The target is protein-L-isoaspartate O-methyltransferase from Salisediminibacterium halotolerans.

Target sequence: MSKQIREHFQQLDRRLFMEKDQELAANDIPLSIGHGQTISQPTLVLNMTLALDLHPSQRVLEIGTGSGYQTAMISPFVKELYTVERIETLYQKAKKRFAKFGYENVFPIYADGSKGYEEKAPYDRIIVTAASEQIPEALISQLAPGGRMIIPIGTRRMQKLQQIDKDDNSNLTIETIEYVLFVPLKPSVEKD

Starting nanobody, numbered sequentially along the chain: QVQLVESGGGLVQAEGSLRLSCLVSGDTFGSGIVGWYRQAPGKQREFVARIVGSSFTMYADSVRGRFTISKDNSKKTLYLQMGSLQPEDTAVYYCRLAYAGVYWGQGTQVTVSS

Folding the sequences together gives this model.
Amino acid sequence: MSKQIREHFQQLDRRLFMEKDQELAANDIPLSIGHGQTISQPTLVLNMTLALDLHPSQRVLEIGTGSGYQTAMISPFVKELYTVERIETLYQKAKKRFAKFGYENVFPIYADGSKGYEEKAPYDRIIVTAASEQIPEALISQLAPGGRMIIPIGTRRMQKLQQIDKDDNSNLTIETIEYVLFVPLKPSVEKD
Amino acid sequence: QVQLVESGGGLVQAEGSLRLSCLVSGDTFGSGIVGWYRQAPGKQREFVARIVGSSFTMYADSVRGRFTISKDNSKKTLYLQMGSLQPEDTAVYYCRLAYAGVYWGQGTQVTVSS
Repeated sequence: MSKQIREHFQQLDRRLFMEKDQELAANDIPLSIGHGQTISQPTLVLNMTLALDLHPSQRVLEIGTGSGYQTAMISPFVKELYTVERIETLYQKAKKRFAKFGYENVFPIYADGSKGYEEKAPYDRIIVTAASEQIPEALISQLAPGGRMIIPIGTRRMQKLQQIDKDDNSNLTIETIEYVLFVPLKPSVEKD
Repeated sequence: QVQLVESGGGLVQAEGSLRLSCLVSGDTFGSGIVGWYRQAPGKQREFVARIVGSSFTMYADSVRGRFTISKDNSKKTLYLQMGSLQPEDTAVYYCRLAYAGVYWGQGTQVTVSS
């Protein structure tokens, strides 16, 4: 899987997910997409995708659709991908991109992501692209036995990207992958 | 301009085999996600198989274990090896390329007689 994910990463053009500053798209930096949000650094997106340990039978939940760039890195390798965006303009733009690009296994949802998406729970993998100060209990409860969550935990100044593994007895193992800086996870929806 | 041309369809008896080919013009074959879909009479077009990059494959449950997708980047050709064919596999089979948009072939008919 790692080889195939890296091949897809090399082929996926970040410009497809941007409306401005496209000349900077190849640079390994986060870039603004408006609304206080960013399109993530490409190598961080790659590392988070690799950390998920993806499998074609999996149902995956993404919290924070954003530009849809992380979504596009995951969707080819899984059965179903549900992606939640609280910001209406970002949700509508990403939804149009997924339809245009033919991502038929991606299901965008306009909602408060801090509560996950219980309708299709449980999920084999959960990825969160916004920082939480504590591990959200709603997301843990929606994680399947044997499942994994990748989530930034911390304050606005220091966040640890954490891998959280749930075993068959609902016990959690937590490992730190790296230090990161994501926007805060907000418990609300936002209209333009 | 991206064009997709399927070939290899035809009439085959149940339990038989066919190999479909799809020749893709343009530069996006290696970068895109390529796959096969099918449409039976009176039904909606459905996913059959796709390949991502050089070797990652996914299949619909109804064909898993019977069909094999592959591609040759040097020939810009996508293949579908179909084995253990049943009458319910009868459909028009379409090649699909997805990258910055979606491109379809014109389709090739596969008919499986009992």

All structures and binding effects described here were computed, not measured.

The first design made the substitution R50->V in the binder's CDR2, where the arginine hydrogen-bonded to the backbone of the target's S75 and P76. Judged against the starting sequence, its predicted hold was far looser. No reliable pose emerged, probably because valine is short and has no side-chain donor for those carbonyls.

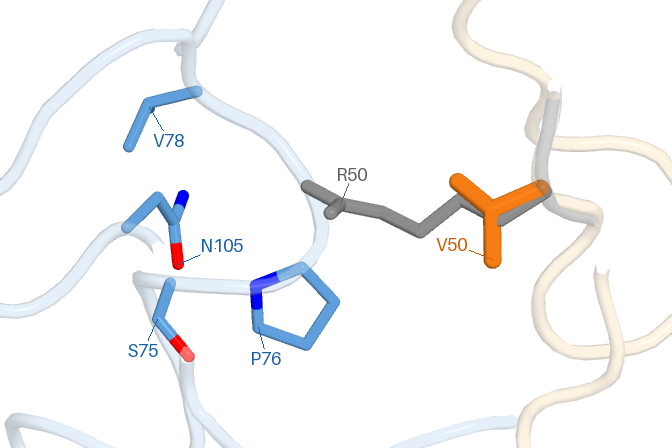
R50->V laid onto the earlier pose near S75, P76, V78 and N105, with the old side chain gray, the new one orange and target residues blue. The close-ups each come from a single predicted structure, whose polar contacts are dashed; the description keeps to bonds found in a majority of the models.

R50->F replaced the same hydrogen-bonding arginine with an aromatic ring. Predicted binding dropped sharply. Again the binder could not be placed with confidence, which suggests that bulk was no substitute for a polar tip.

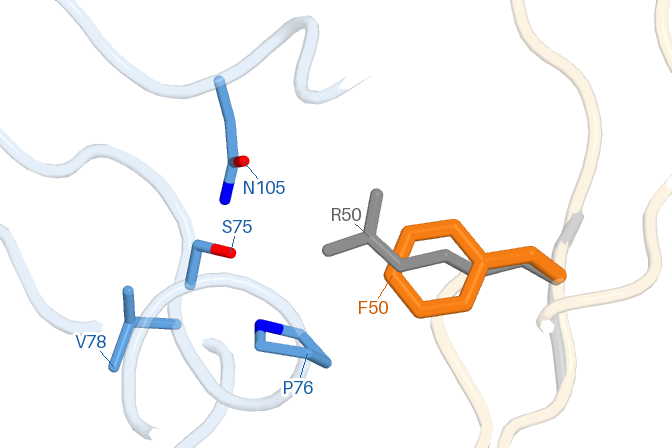
R50->F laid onto the earlier pose beside the target's S75, P76, V78 and N105.

In CDR3, G101->A added a methyl group to a glycine that grazed the target's K100 and F101. The computed effect was favorable, and this became the parent sequence. The alanine only brushed K100, but the binder's Y99 now packed against the target's L16, while its M58 lost contact with the target's V78. Alanine is less flexible than glycine and may have steadied the loop in a useful shape.

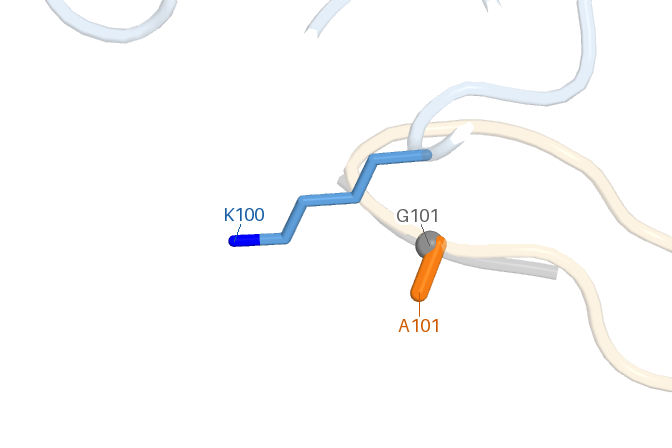
G101->A next to the target's K100.

G30->S changed a CDR1 glycine whose backbone hydrogen-bonded to the target's Q11. The modelled grip was firmer than that of the parent sequence, so the serine was carried forward too. It made only slight contact with Q11, though the binder's neighboring S31 now packed against that glutamine. The benefit may have come from the loop's shape, since the serine added little direct contact.

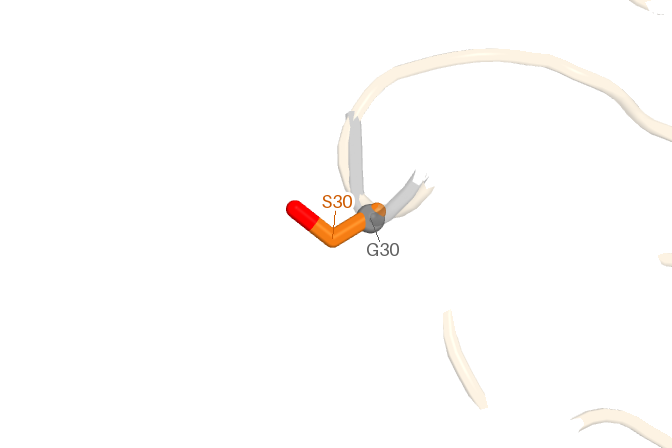
G30->S, with no target residue close enough to be drawn.

S54->A removed a hydroxyl from CDR2, where the serine bonded to the target's E7 through both backbone and side chain. Predicted binding fell. The alanine hardly met E7, and both hydrogen bonds were gone. A carboxylate is well served by a hydroxyl and a backbone NH acting together, and losing the first probably loosened the second.

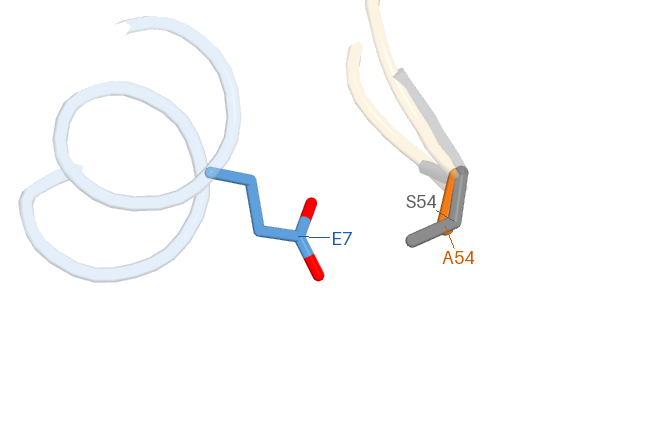
S54->A beside the target's E7.

Further along CDR2, F56->R replaced a ring that lay against the target's M1, Q4, P56 and F77. The effect on predicted binding was severely detrimental. The design had no dependable pose, plausibly because a flexible, charged side chain suits this largely nonpolar patch poorly.

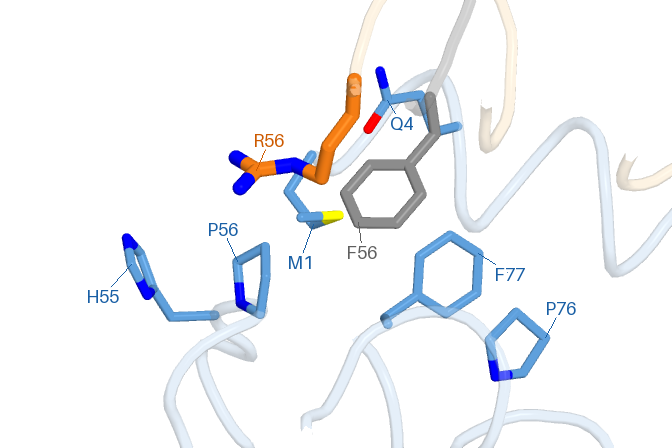
F56->R among the target's M1, Q4, H55, P56, P76 and F77.

S55->G stripped the side chain from a CDR2 serine that lightly touched the target's Q4 and E7. Compared with the parent sequence, the computed hold was looser. The glycine kept no consistent contact with the target. Even light polar contacts may have been useful here, or the added flexibility may have unsettled the turn between the binder's S54 and F56.

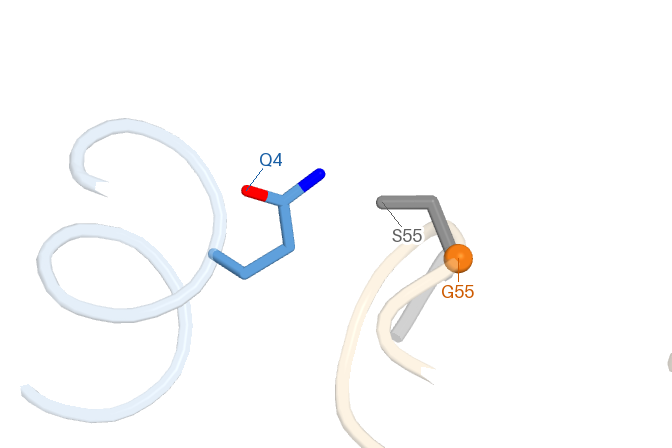
S55->G near the target's Q4.

Y99->V altered a CDR3 tyrosine that hydrogen-bonded to the backbone of the target's Q11 and D13 and packed against L16. Binding was predicted to drop. Valine only skimmed L16 and made neither bond. Contacts appeared elsewhere, from the binder's M58, D61 and R96 to the target's V78, K79 and G102 respectively, including a salt bridge at D61, but they apparently could not make up for the ring and its hydroxyl.

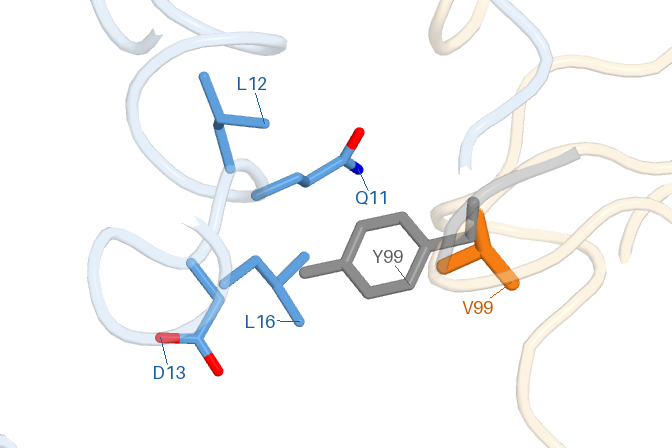
Y99->V with the target's Q11, L12, D13 and L16.

V52->F enlarged a CDR2 valine that rested on the target's P76 and F77. The modelled effect was detrimental. The ring kept both contacts and reached the target's H8, and the binder's F56, M58 and R96 gained packing as well. However, the binder's S54 lost both bonds to the target's E7, and F56 left the target's Q4. The larger residue seems to have shifted CDR2, trading valuable hydrogen bonds for extra packing.

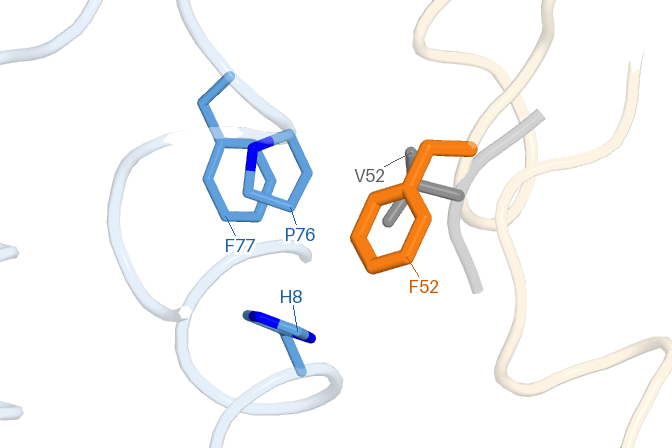
V52->F against the target's H8, P76 and F77.

R50->K exchanged one basic residue for another at a CDR2 position that now hydrogen-bonded to the backbone of the target's P76. The predicted hold was firmer, and the lysine joined A101 and S30 in the parent sequence. It made the same bond, so the contacts do not explain the gain. Taken with the valine and phenylalanine designs, this suggests that the site needs a long side chain ending in a positively charged donor.

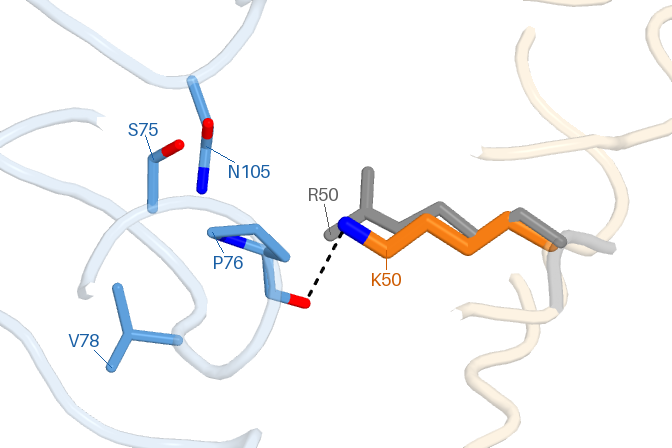
R50->K beside the target's S75, P76, V78 and N105.

Back in CDR3, V102->N put a polar amide in place of a valine that grazed the target's K100, F101 and G102. Computed binding fell steeply. This happened even though the asparagine packed against G102 and formed a backbone-to-backbone hydrogen bond with K100. Those contacts do not account for the loss, but valine's branching close to the backbone may have helped shape the loop.

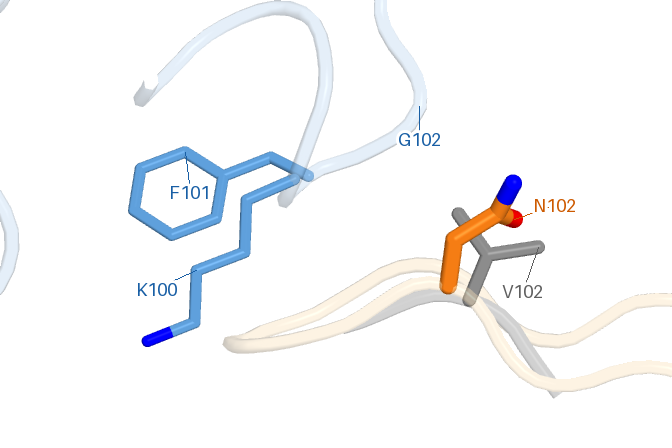
V102->N near the target's K100, F101 and G102.

V102->L put a longer nonpolar side chain at that same lightly touching position. Its predicted effect was unfavorable, though less so than that of asparagine. Leucine also packed against the target's G102, so closer contact there helped neither design. Greasy character may count for something, but valine's compact shape appears to matter too.

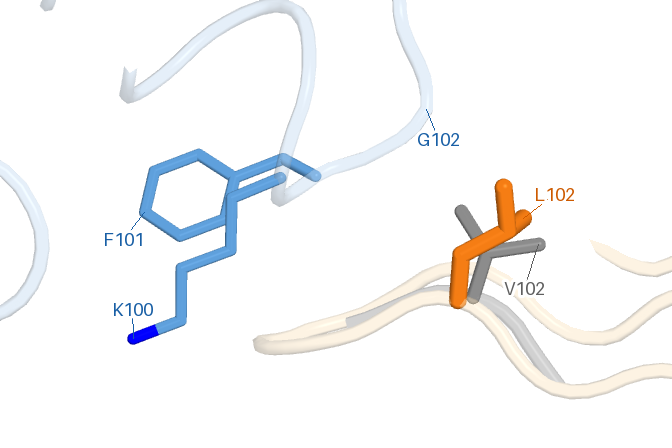
V102->L near the target's K100, F101 and G102.

In CDR1, S31->Y swapped a serine in glancing contact with the target's Q11 for a large aromatic residue. The modelled grip was about as firm as before, and the parent sequence kept its serine. Tyrosine did pack against Q11, so there seems to be room here, but little to gain from covering a polar side chain.

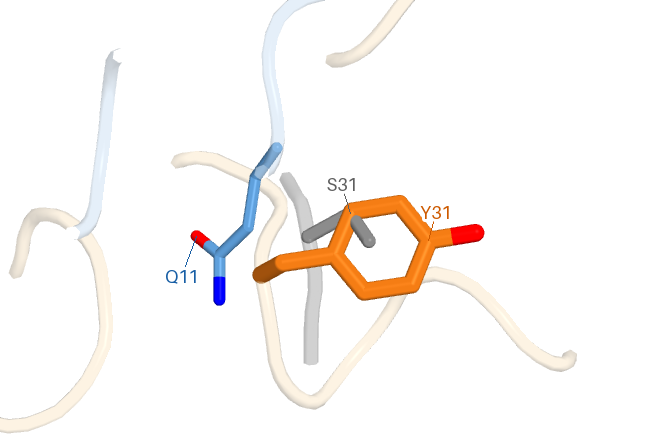
S31->Y beside the target's Q11.

R96->F replaced a CDR3 arginine that formed a salt bridge with the target's E104 and a hydrogen bond to the backbone of G102. Predicted binding plunged. No trustworthy pose was found. Phenylalanine can supply neither the charge nor the donor, so this pairing was probably one of the interface's anchors.

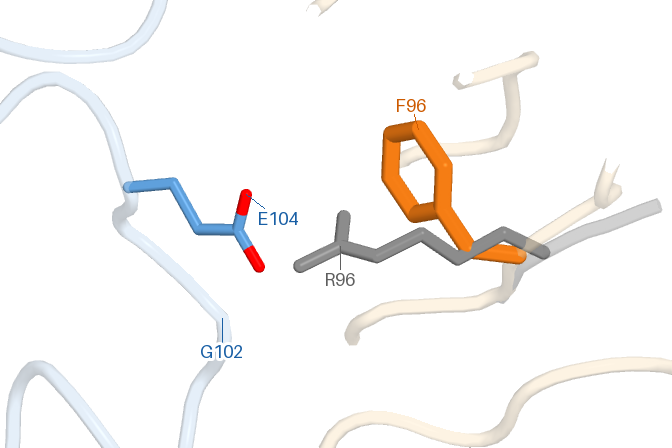
R96->F near the target's G102 and E104.

Y99->D put a short acid in place of the CDR3 tyrosine, which in this parent sequence bonded to the backbone of the target's Q11 and packed against L16. The computed effect was strongly detrimental. Aspartate lost both interactions and merely brushed the target's F101. A negative charge is likely a poor neighbor for a leucine and a backbone carbonyl.

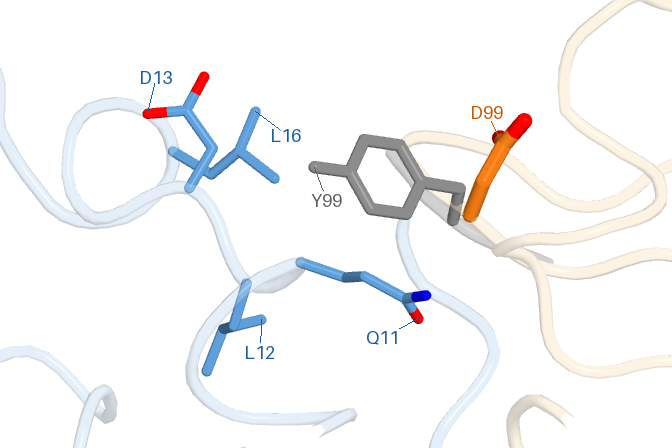
Y99->D with the target's Q11, L12, D13 and L16.

Y99->L offered a nonpolar replacement for the tyrosine that engaged the target's Q11 and L16. Against the parent sequence, the predicted hold was looser. Leucine made only faint contact with the target's F101, while the binder's M58 regained the target's V78. Like valine, it cost less than aspartate, but the position appears to need tyrosine's combination of reach, flat surface and hydroxyl.

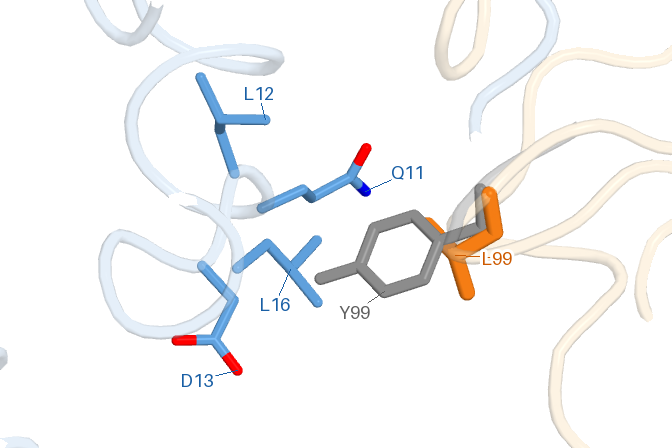
Y99->L with the target's Q11, L12, D13 and L16.

V52->I added one carbon to the CDR2 valine seated on the target's P76 and F77. Binding was predicted to drop sharply. Isoleucine kept P76 but lost F77, and a new hydrogen bond from the binder's S31 to the target's Q11 did not compensate. Both larger residues tried here fared worse than valine, which suggests a snug fit, although the contacts do not fully explain why the smaller change cost more.

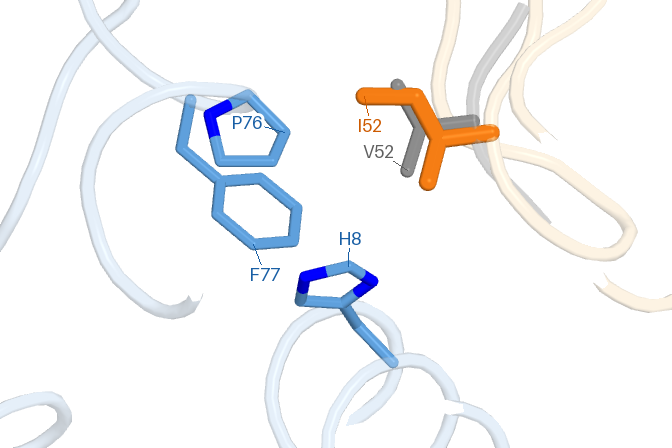
V52->I against the target's H8, P76 and F77.

The best design overall carried G30->S/R50->K/G101->A. It was predicted to bind far better than the starting nanobody, with a confidently modelled interface.

Final sequence: QVQLVESGGGLVQAEGSLRLSCLVSGDTFSSGIVGWYRQAPGKQREFVAKIVGSSFTMYADSVRGRFTISKDNSKKTLYLQMGSLQPEDTAVYYCRLAYAAVYWGQGTQVTVSS

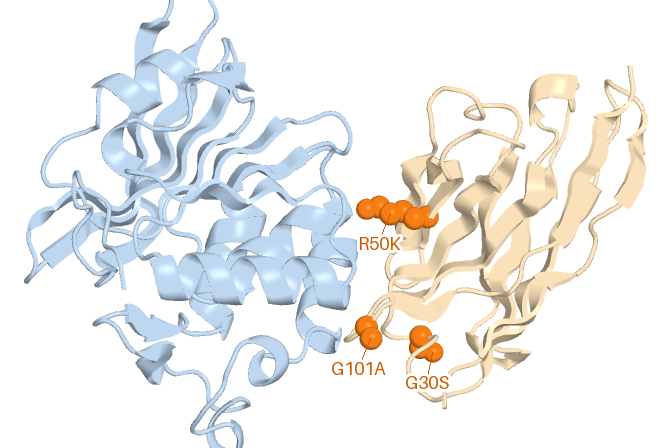
The final complex, with the target pale blue, the binder pale orange and side chains that differ from the start shown as orange spheres.

For this target, the predictions favor a binder with two basic anchors: lysine at position 50, ahead of arginine, for the backbone of the target's P76, and arginine at 96 for the target's E104 and G102. Between the polar contacts, they favor closely fitted nonpolar residues, with the binder's V52 on the target's P76 and F77, and its F56 on the patch formed by M1, Q4, P56 and F77. Serines at binder positions 54 and 55 suit the target's E7 and Q4, while tyrosine at 99 serves both the target's Q11 backbone and L16. The binder's I33, Y37, M58 and A100 also met the target in the final model but were never varied.

At the edges, the predictions prefer small residues, with serine and alanine over glycine at binder positions 30 and 101, and valine kept at 102. They argue against nonpolar replacements at 50, 54 or 96, extra bulk at 52, arginine at 56, and shorter side chains at 99, especially an acid. Added contacts alone were a poor guide, as several designs gained them and still lost predicted affinity.